The target is a NIPSNAP domain-containing protein from Pseudomonadota. Its site combines helices, loops and a strand, and the binder is a nanobody. All binding effects described here, like the structures behind them, come from computer prediction and not from experiment.

Target sequence: MTTYEMRIYTLKSAEAATAYRKIWIKHIESLKAFGIVTHGVFAVASDPAKVVALVDYPEGVDPKAASDRYMASDLFKADMAGFDFAWLSSVETILLNPETFSPLR

Starting nanobody: DVQLVESGGGLVQPGGSLRLSCAASGFNLSLYLMGWFRQAPGKEREFIGAINWSSGSTYYAVSEKGRFTISRDNSKNTLYLQMNSLRPEDTAVYYCAAPFNPYLIGFGAENYAYWGQGTLVTVSS

This is the structural model for those sequences.
Amino acid sequence: MTTYEMRIYTLKSAEAATAYRKIWIKHIESLKAFGIVTHGVFAVASDPAKVVALVDYPEGVDPKAASDRYMASDLFKADMAGFDFAWLSSVETILLNPETFSPLR
Amino acid sequence: DVQLVESGGGLVQPGGSLRLSCAASGFNLSLYLMGWFRQAPGKEREFIGAINWSSGSTYYAVSEKGRFTISRDNSKNTLYLQMNSLRPEDTAVYYCAAPFNPYLIGFGAENYAYWGQGTLVTVSS
């Protein structure tokens, strides 16, 4: 059963969130090299400083370990080139197990 | 008991260098994104950078522009901040910090629960 993860990014401002969503164009591709598939990237309608991404992880892979490997990679570093990490206030993650009836499973 | 103790602050002339240390005890650093912050008089705590302890990956505020380098020494359970080309505007109390939750990643000070007492760096002629 595939493990999904909802990632909620809080940026310092709407401007920072816009910049971070543009980075996600690159992340969608670079994550594939790690077996991580992106199912959606969203602006939060009620909070312009937030970005939400929904990803999945390969079966049997520890999400934290996979995330650490990705973030240590040259692909991640290239995606984040020029980004000010002071703009990324927090990341909340919620692991999700899909129901058998879910369109995403 | 979780404890973080900064040291190495002091008076330094503009253009000088200083290395700060942060000795940690009472928790497993391998799970943590450890941060360095500073606070100048009348300002909020400012993010300098962070290091993922297990991977060694570092993350910096753009304002530092390569002058500051974060490293760690597993054998001493110690985090370092190497500061070069110091300027008067770098005058501040410097803190190391660890987050509330090893699974919650973020660079805003609000994510950090464990703080050292701080070490004062003064850059002046």

Numbering is sequential along each chain, with no antibody scheme. The site includes target K64, D68, M71, A72, F85 and A86 in helices, D84 and L88 in loops, and the strand from S89 to V91. Each mutant is made from the parent, the best design so far, and compared with it.

## Mutant 1: F107K

In the binder's CDR3, F107 rests against target F85 and L88, and its backbone hydrogen-bonds to those of target L88 and S89. What does lysine do here?

Result: Predicted binding is greatly reduced, and the parent stays. The mutant cannot be placed reliably on the target. Burying a charge among hydrophobic side chains is probably costly.

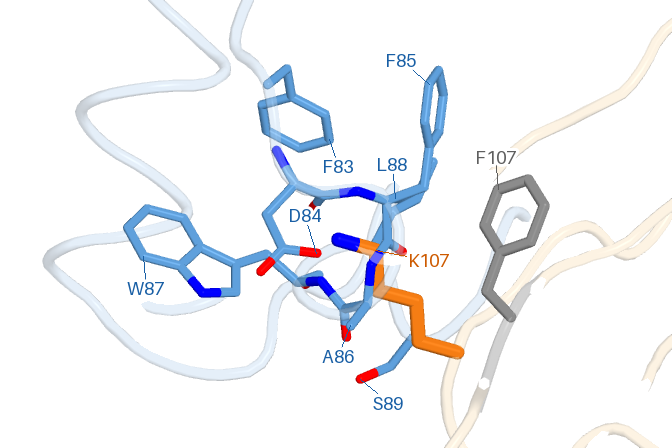
F107K laid onto the parent's pose near target F85, L88 and S89, with the old side chain gray, the new one orange and target residues blue. These views use one predicted model apiece and draw its polar contacts as dashes; only those that persist from model to model count as bonds in the text.

## Mutant 2: I105F

CDR3 residue I105 touches target V91 and shares a backbone hydrogen bond with it. How does phenylalanine compare?

Result: The mutant ranks higher and becomes the parent. F105 keeps the V91 contacts and also reaches target M71 and L88, while binder Y59 loses its packing against M71. The larger ring likely covers this hydrophobic patch more fully.

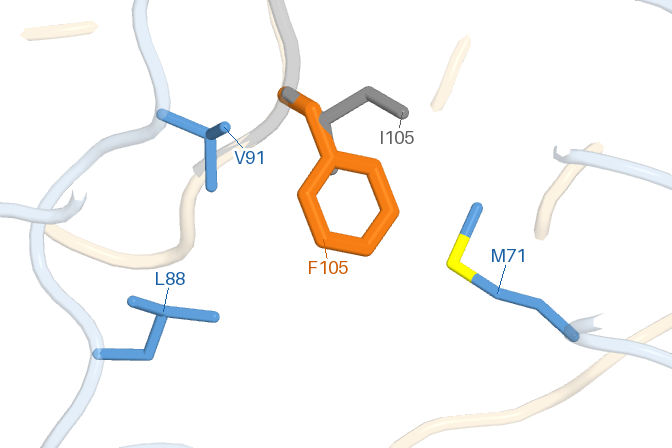
I105F with target M71, L88 and V91.

## Mutant 3: F107Y

Binder F107 lies against target F85 and L88. What happens when its ring gains a hydroxyl?

Result: Predicted binding is essentially unchanged, and F107 stays. Tyrosine keeps the same packing and backbone bonds, suggesting that either ring serves. Elsewhere, CDR2 gains contacts with target D68, M71 and A72, while CDR3 loses those with K64 and M71.

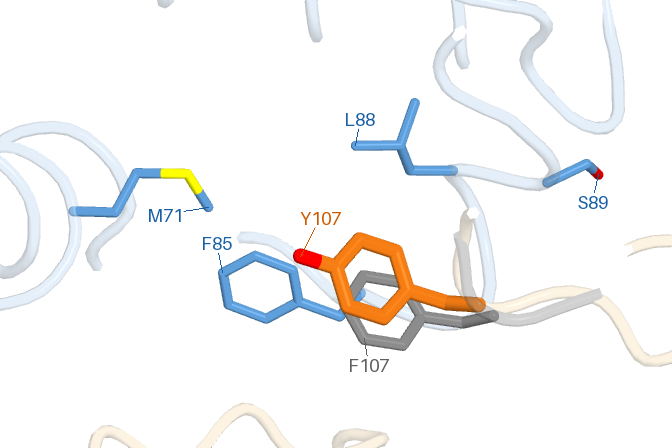
F107Y with target M71, F85, L88 and S89.

## Mutant 4: Y103F

In CDR3, Y103 leans on target K64. What follows from removing its hydroxyl?

Result: The calculation disfavors the swap, so Y103 remains. F103 makes no lasting contact with the target. The polar hydroxyl may help hold the ring beside the charged lysine.

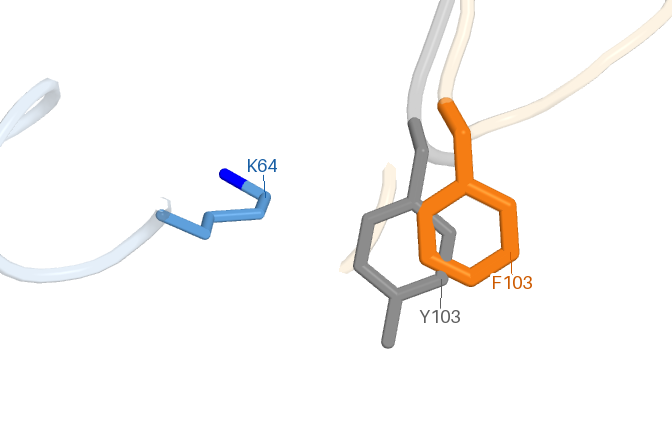
Y103F with target K64.

## Mutant 5: N52W

N52, in CDR2, hydrogen-bonds to target D68. How does a bulky tryptophan fare?

Result: It underperforms in silico and is dropped. W52 only grazes target K64 and M71. Other CDR2 residues gain contacts with target D68 and F76, but binder Y103 loses K64 and binder F105 loses M71. The large ring may unsettle its neighbors while adding little packing of its own.

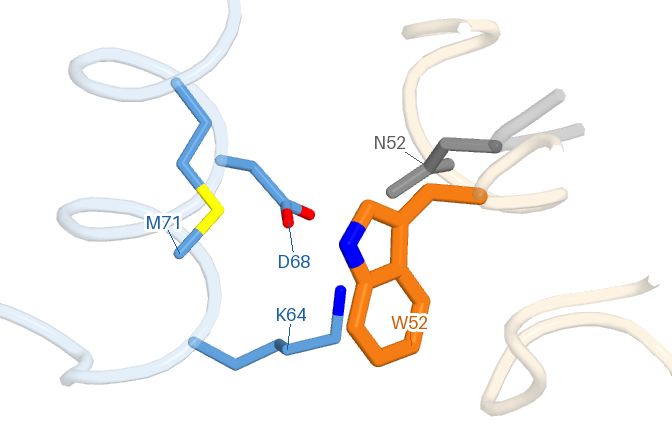
N52W with target K64, D68 and M71.

## Mutant 6: G106Q

G106 of CDR3 lightly brushes target L88, S89 and S90. What does a glutamine side chain change?

Result: The mutant ranks far lower, and glycine stays. Q106 meets target S90 and hydrogen-bonds to the V91 backbone. However, binder F105 gives up its bond and packing with V91, touching target F76 and F85 instead, and binder N52 loses its bond to D68. Glycine probably lets the loop fit closely along the strand.

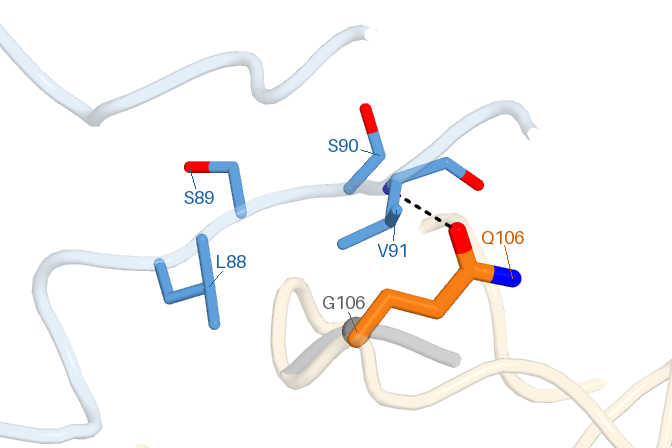
G106Q with target L88, S89, S90 and V91.

## Mutant 7: S57V

CDR2 residue S57 makes glancing contact with target M71 and A72. Does valine alter the ranking?

Result: The mutant ranks about level with the parent and is not kept. V57 settles against target A72, while binder N52 loses its bond to target D68. These changes may offset each other, or each may matter little.

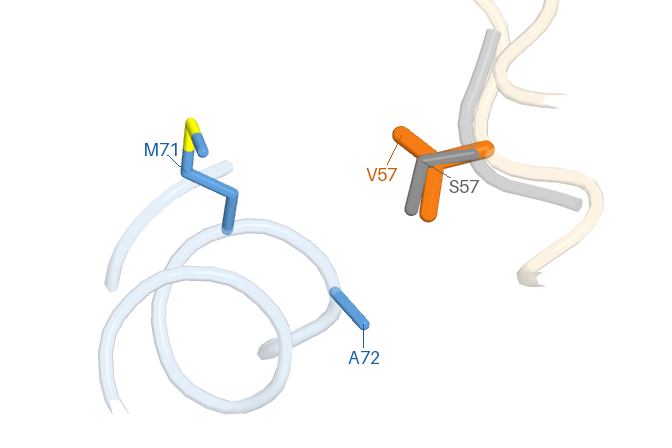
S57V with target M71 and A72.

## Mutant 8: Y59A

Y59, also in CDR2, presses against target F85. What is the effect of shortening it to alanine?

Result: The swap is expected to reduce affinity sharply, and Y59 stays. No dependable bound arrangement emerges. A plausible reason is that a methyl group cannot replace the tyrosine ring against F85.

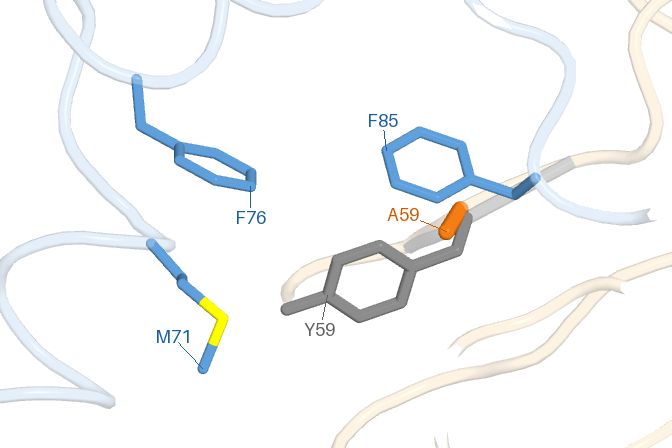
Y59A laid onto the parent's pose, with target M71, F76 and F85.

## Mutant 9: L31N

In CDR1, L31 just reaches target K64. How does polar asparagine compare?

Result: Predicted binding is improved, making this the new parent. N31 only skims target D68, and binder N52 loses its bond to that residue, so the contacts do not explain the gain. A polar side chain may simply suit this charged edge better.

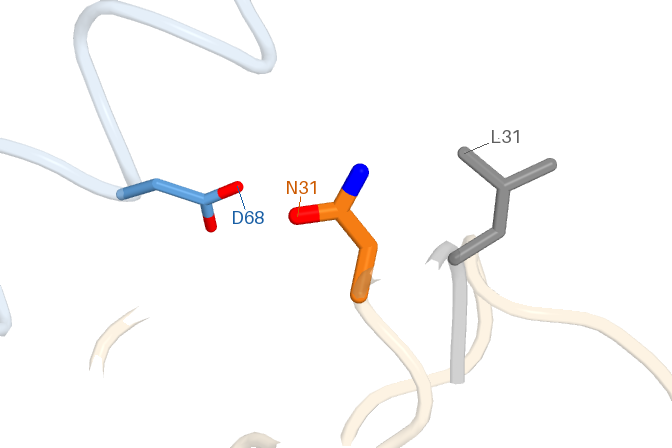
L31N with target D68.

## Mutant 10: S57T+F100R

Binder S57 brushes target M71 and A72, while F100 in CDR3 has no persistent target contact. What do threonine and arginine do together?

Result: The pair outperforms the parent in silico, and both swaps carry forward. T57 touches the same residues just as lightly, and R100 finds no steady partner on the target. The contacts offer no explanation, and neither swap can be credited alone.

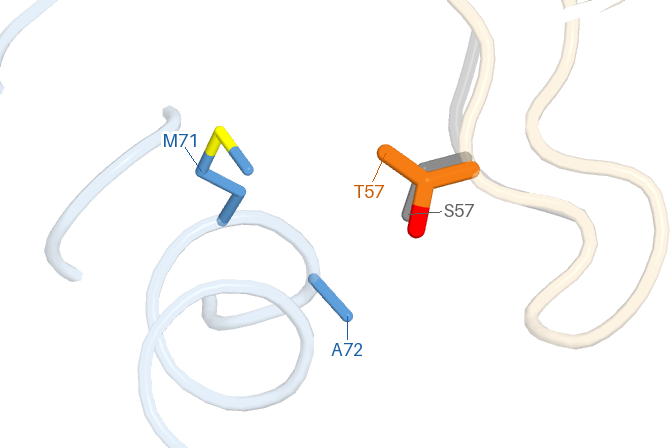
S57T with target M71 and A72.

## Mutant 11: F107V

The ring of binder F107 still sits on target F85 and L88. How does a smaller, branched hydrophobic residue perform?

Result: Valine is strongly disfavored by the calculation and is set aside. It keeps the backbone bonds to target L88 and S89 but packs against A86 instead. Binder F47, Y103 and F105 lose target A86, K64 and M71 respectively, although hydrogen bonds form to target D68 and T93. Valine seems a poor match in shape for the ring's place.

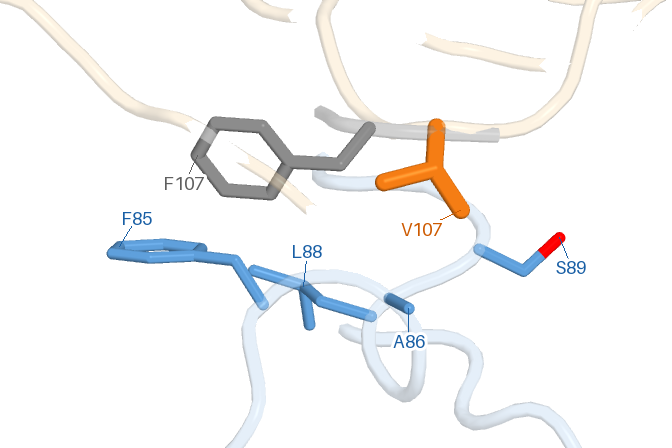
F107V with target F85, A86, L88 and S89.

## Mutant 12: F105L

In the current parent, F105 contacts target M71 and V91. What happens with leucine?

Result: Predicted binding is reduced, so F105 remains. L105 holds the packing and backbone bond with V91 but misses M71, probably because it is too short to span the patch.

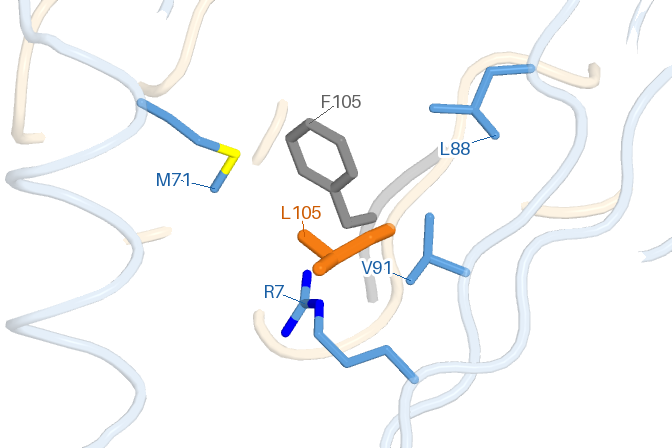
F105L with target R7, M71, L88 and V91.

## Mutant 13: Y59V+P102E

Binder Y59 rests on target F85, and P102 in CDR3 grazes target K64. What comes of pairing valine at 59 with glutamate at 102?

Result: The mutant ranks far below the parent, and neither swap is kept. V59 still touches F85, but E102 has no stable target contact. The nanobody shifts, separating its Y103 from target K64 and its F105 from target M71. Losing the ring, losing proline's rigidity or adding a charge could each contribute.

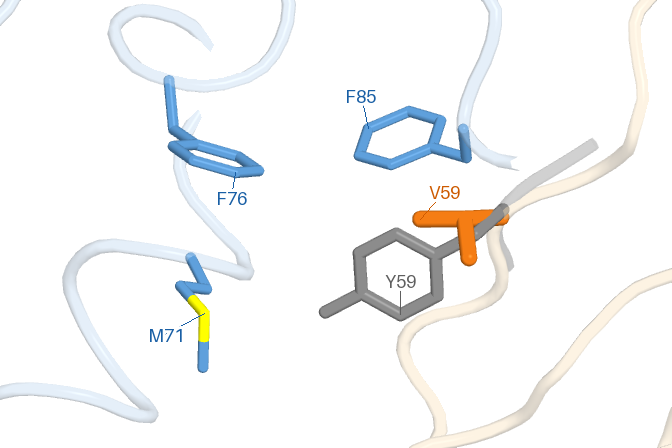
Y59V with target M71, F76 and F85.

## Mutant 14: F105I

Binder F105 bridges target M71 and V91. How does the original isoleucine do in this parent?

Result: The reversal is expected to reduce affinity and is dropped. Like leucine, I105 retains the V91 contacts without reaching M71, which again points to the ring's longer reach.

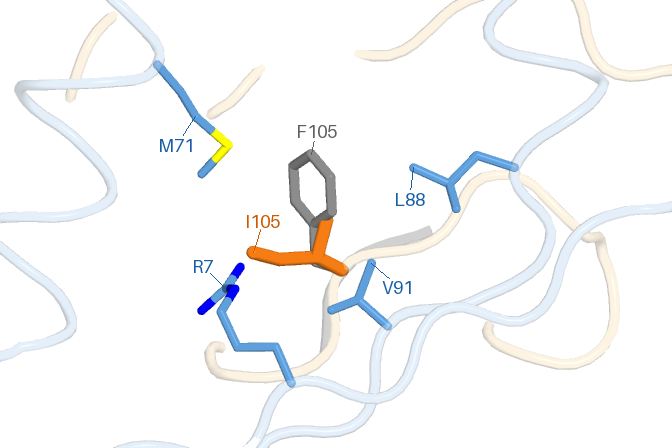
F105I with target R7, M71, L88 and V91.

## Mutant 15: F107G

Binder F107 covers target F85 and L88, with backbone bonds to L88 and S89. What if its side chain is removed?

Result: The mutant underperforms in silico, and F107 stays. G107 keeps only the backbone bond to L88, while binder F105 picks up packing with target F85 and L88. That partial replacement may be why the penalty is milder than with valine or lysine.

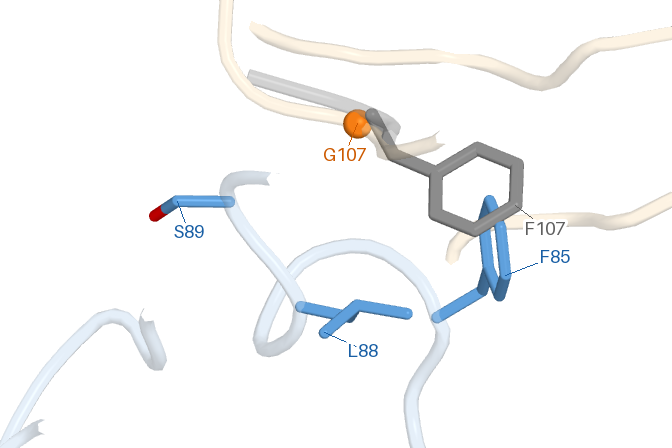
F107G with target F85, L88 and S89.

## Mutant 16: Y112F

Y112 in CDR3 has no regular contact with the target. Does its hydroxyl matter?

Result: Predicted binding is about the same, and the parent is retained. F112 does not engage the target either, which likely explains the indifference.

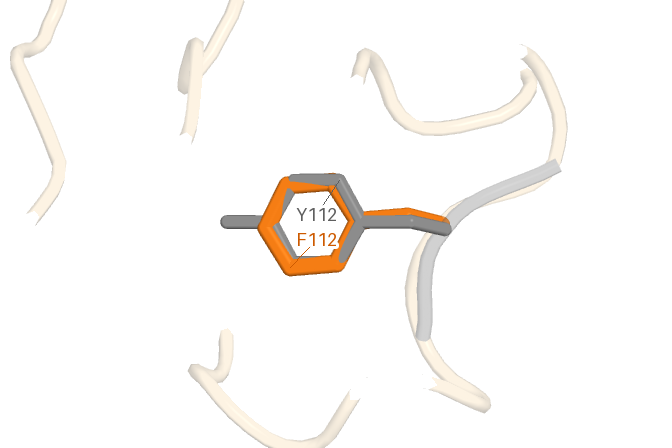
Y112F, with no target residue near enough to be drawn.

## The overall best design

Mutant 10, carrying L31N+S57T+F100R+I105F, is the best of the series and ranks far above the start in silico.

Its sequence: DVQLVESGGGLVQPGGSLRLSCAASGFNLSNYLMGWFRQAPGKEREFIGAINWSSGTTYYAVSEKGRFTISRDNSKNTLYLQMNSLRPEDTAVYYCAAPRNPYLFGFGAENYAYWGQGTLVTVSS

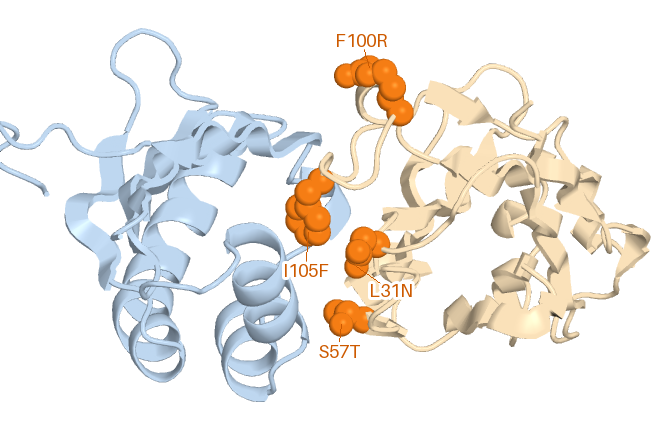
The whole final complex, with the target pale blue, the binder pale orange and the side chains of L31N+S57T+F100R+I105F as orange spheres.

## What this target wants

The predictions favor a CDR3 that pairs backbone to backbone with target L88, S89 and V91 while laying aromatic rings on the adjacent hydrophobic surface. In the binder, that means phenylalanine at 105 to span target M71 and V91, glycine at 106, and phenylalanine or tyrosine at 107 against target F85 and L88.

Around this core, they favor tyrosine at binder 59 against target F85 and at binder 103 beside target K64. Framework F47 contacts target F85 and A86, and framework V62 contacts target D84, though neither is varied here. At the binder's margins, N31 and the combination of T57 with R100 are preferred, for reasons the contacts leave open.

The calculations disfavor lysine, valine or glycine at binder 107, leucine or isoleucine at 105, glutamine at 106, alanine at 59, tryptophan at 52, loss of the hydroxyl at 103, and the pair Y59V+P102E. Extra hydrogen bonds elsewhere do not appear to repay the loss of well-placed rings at the core.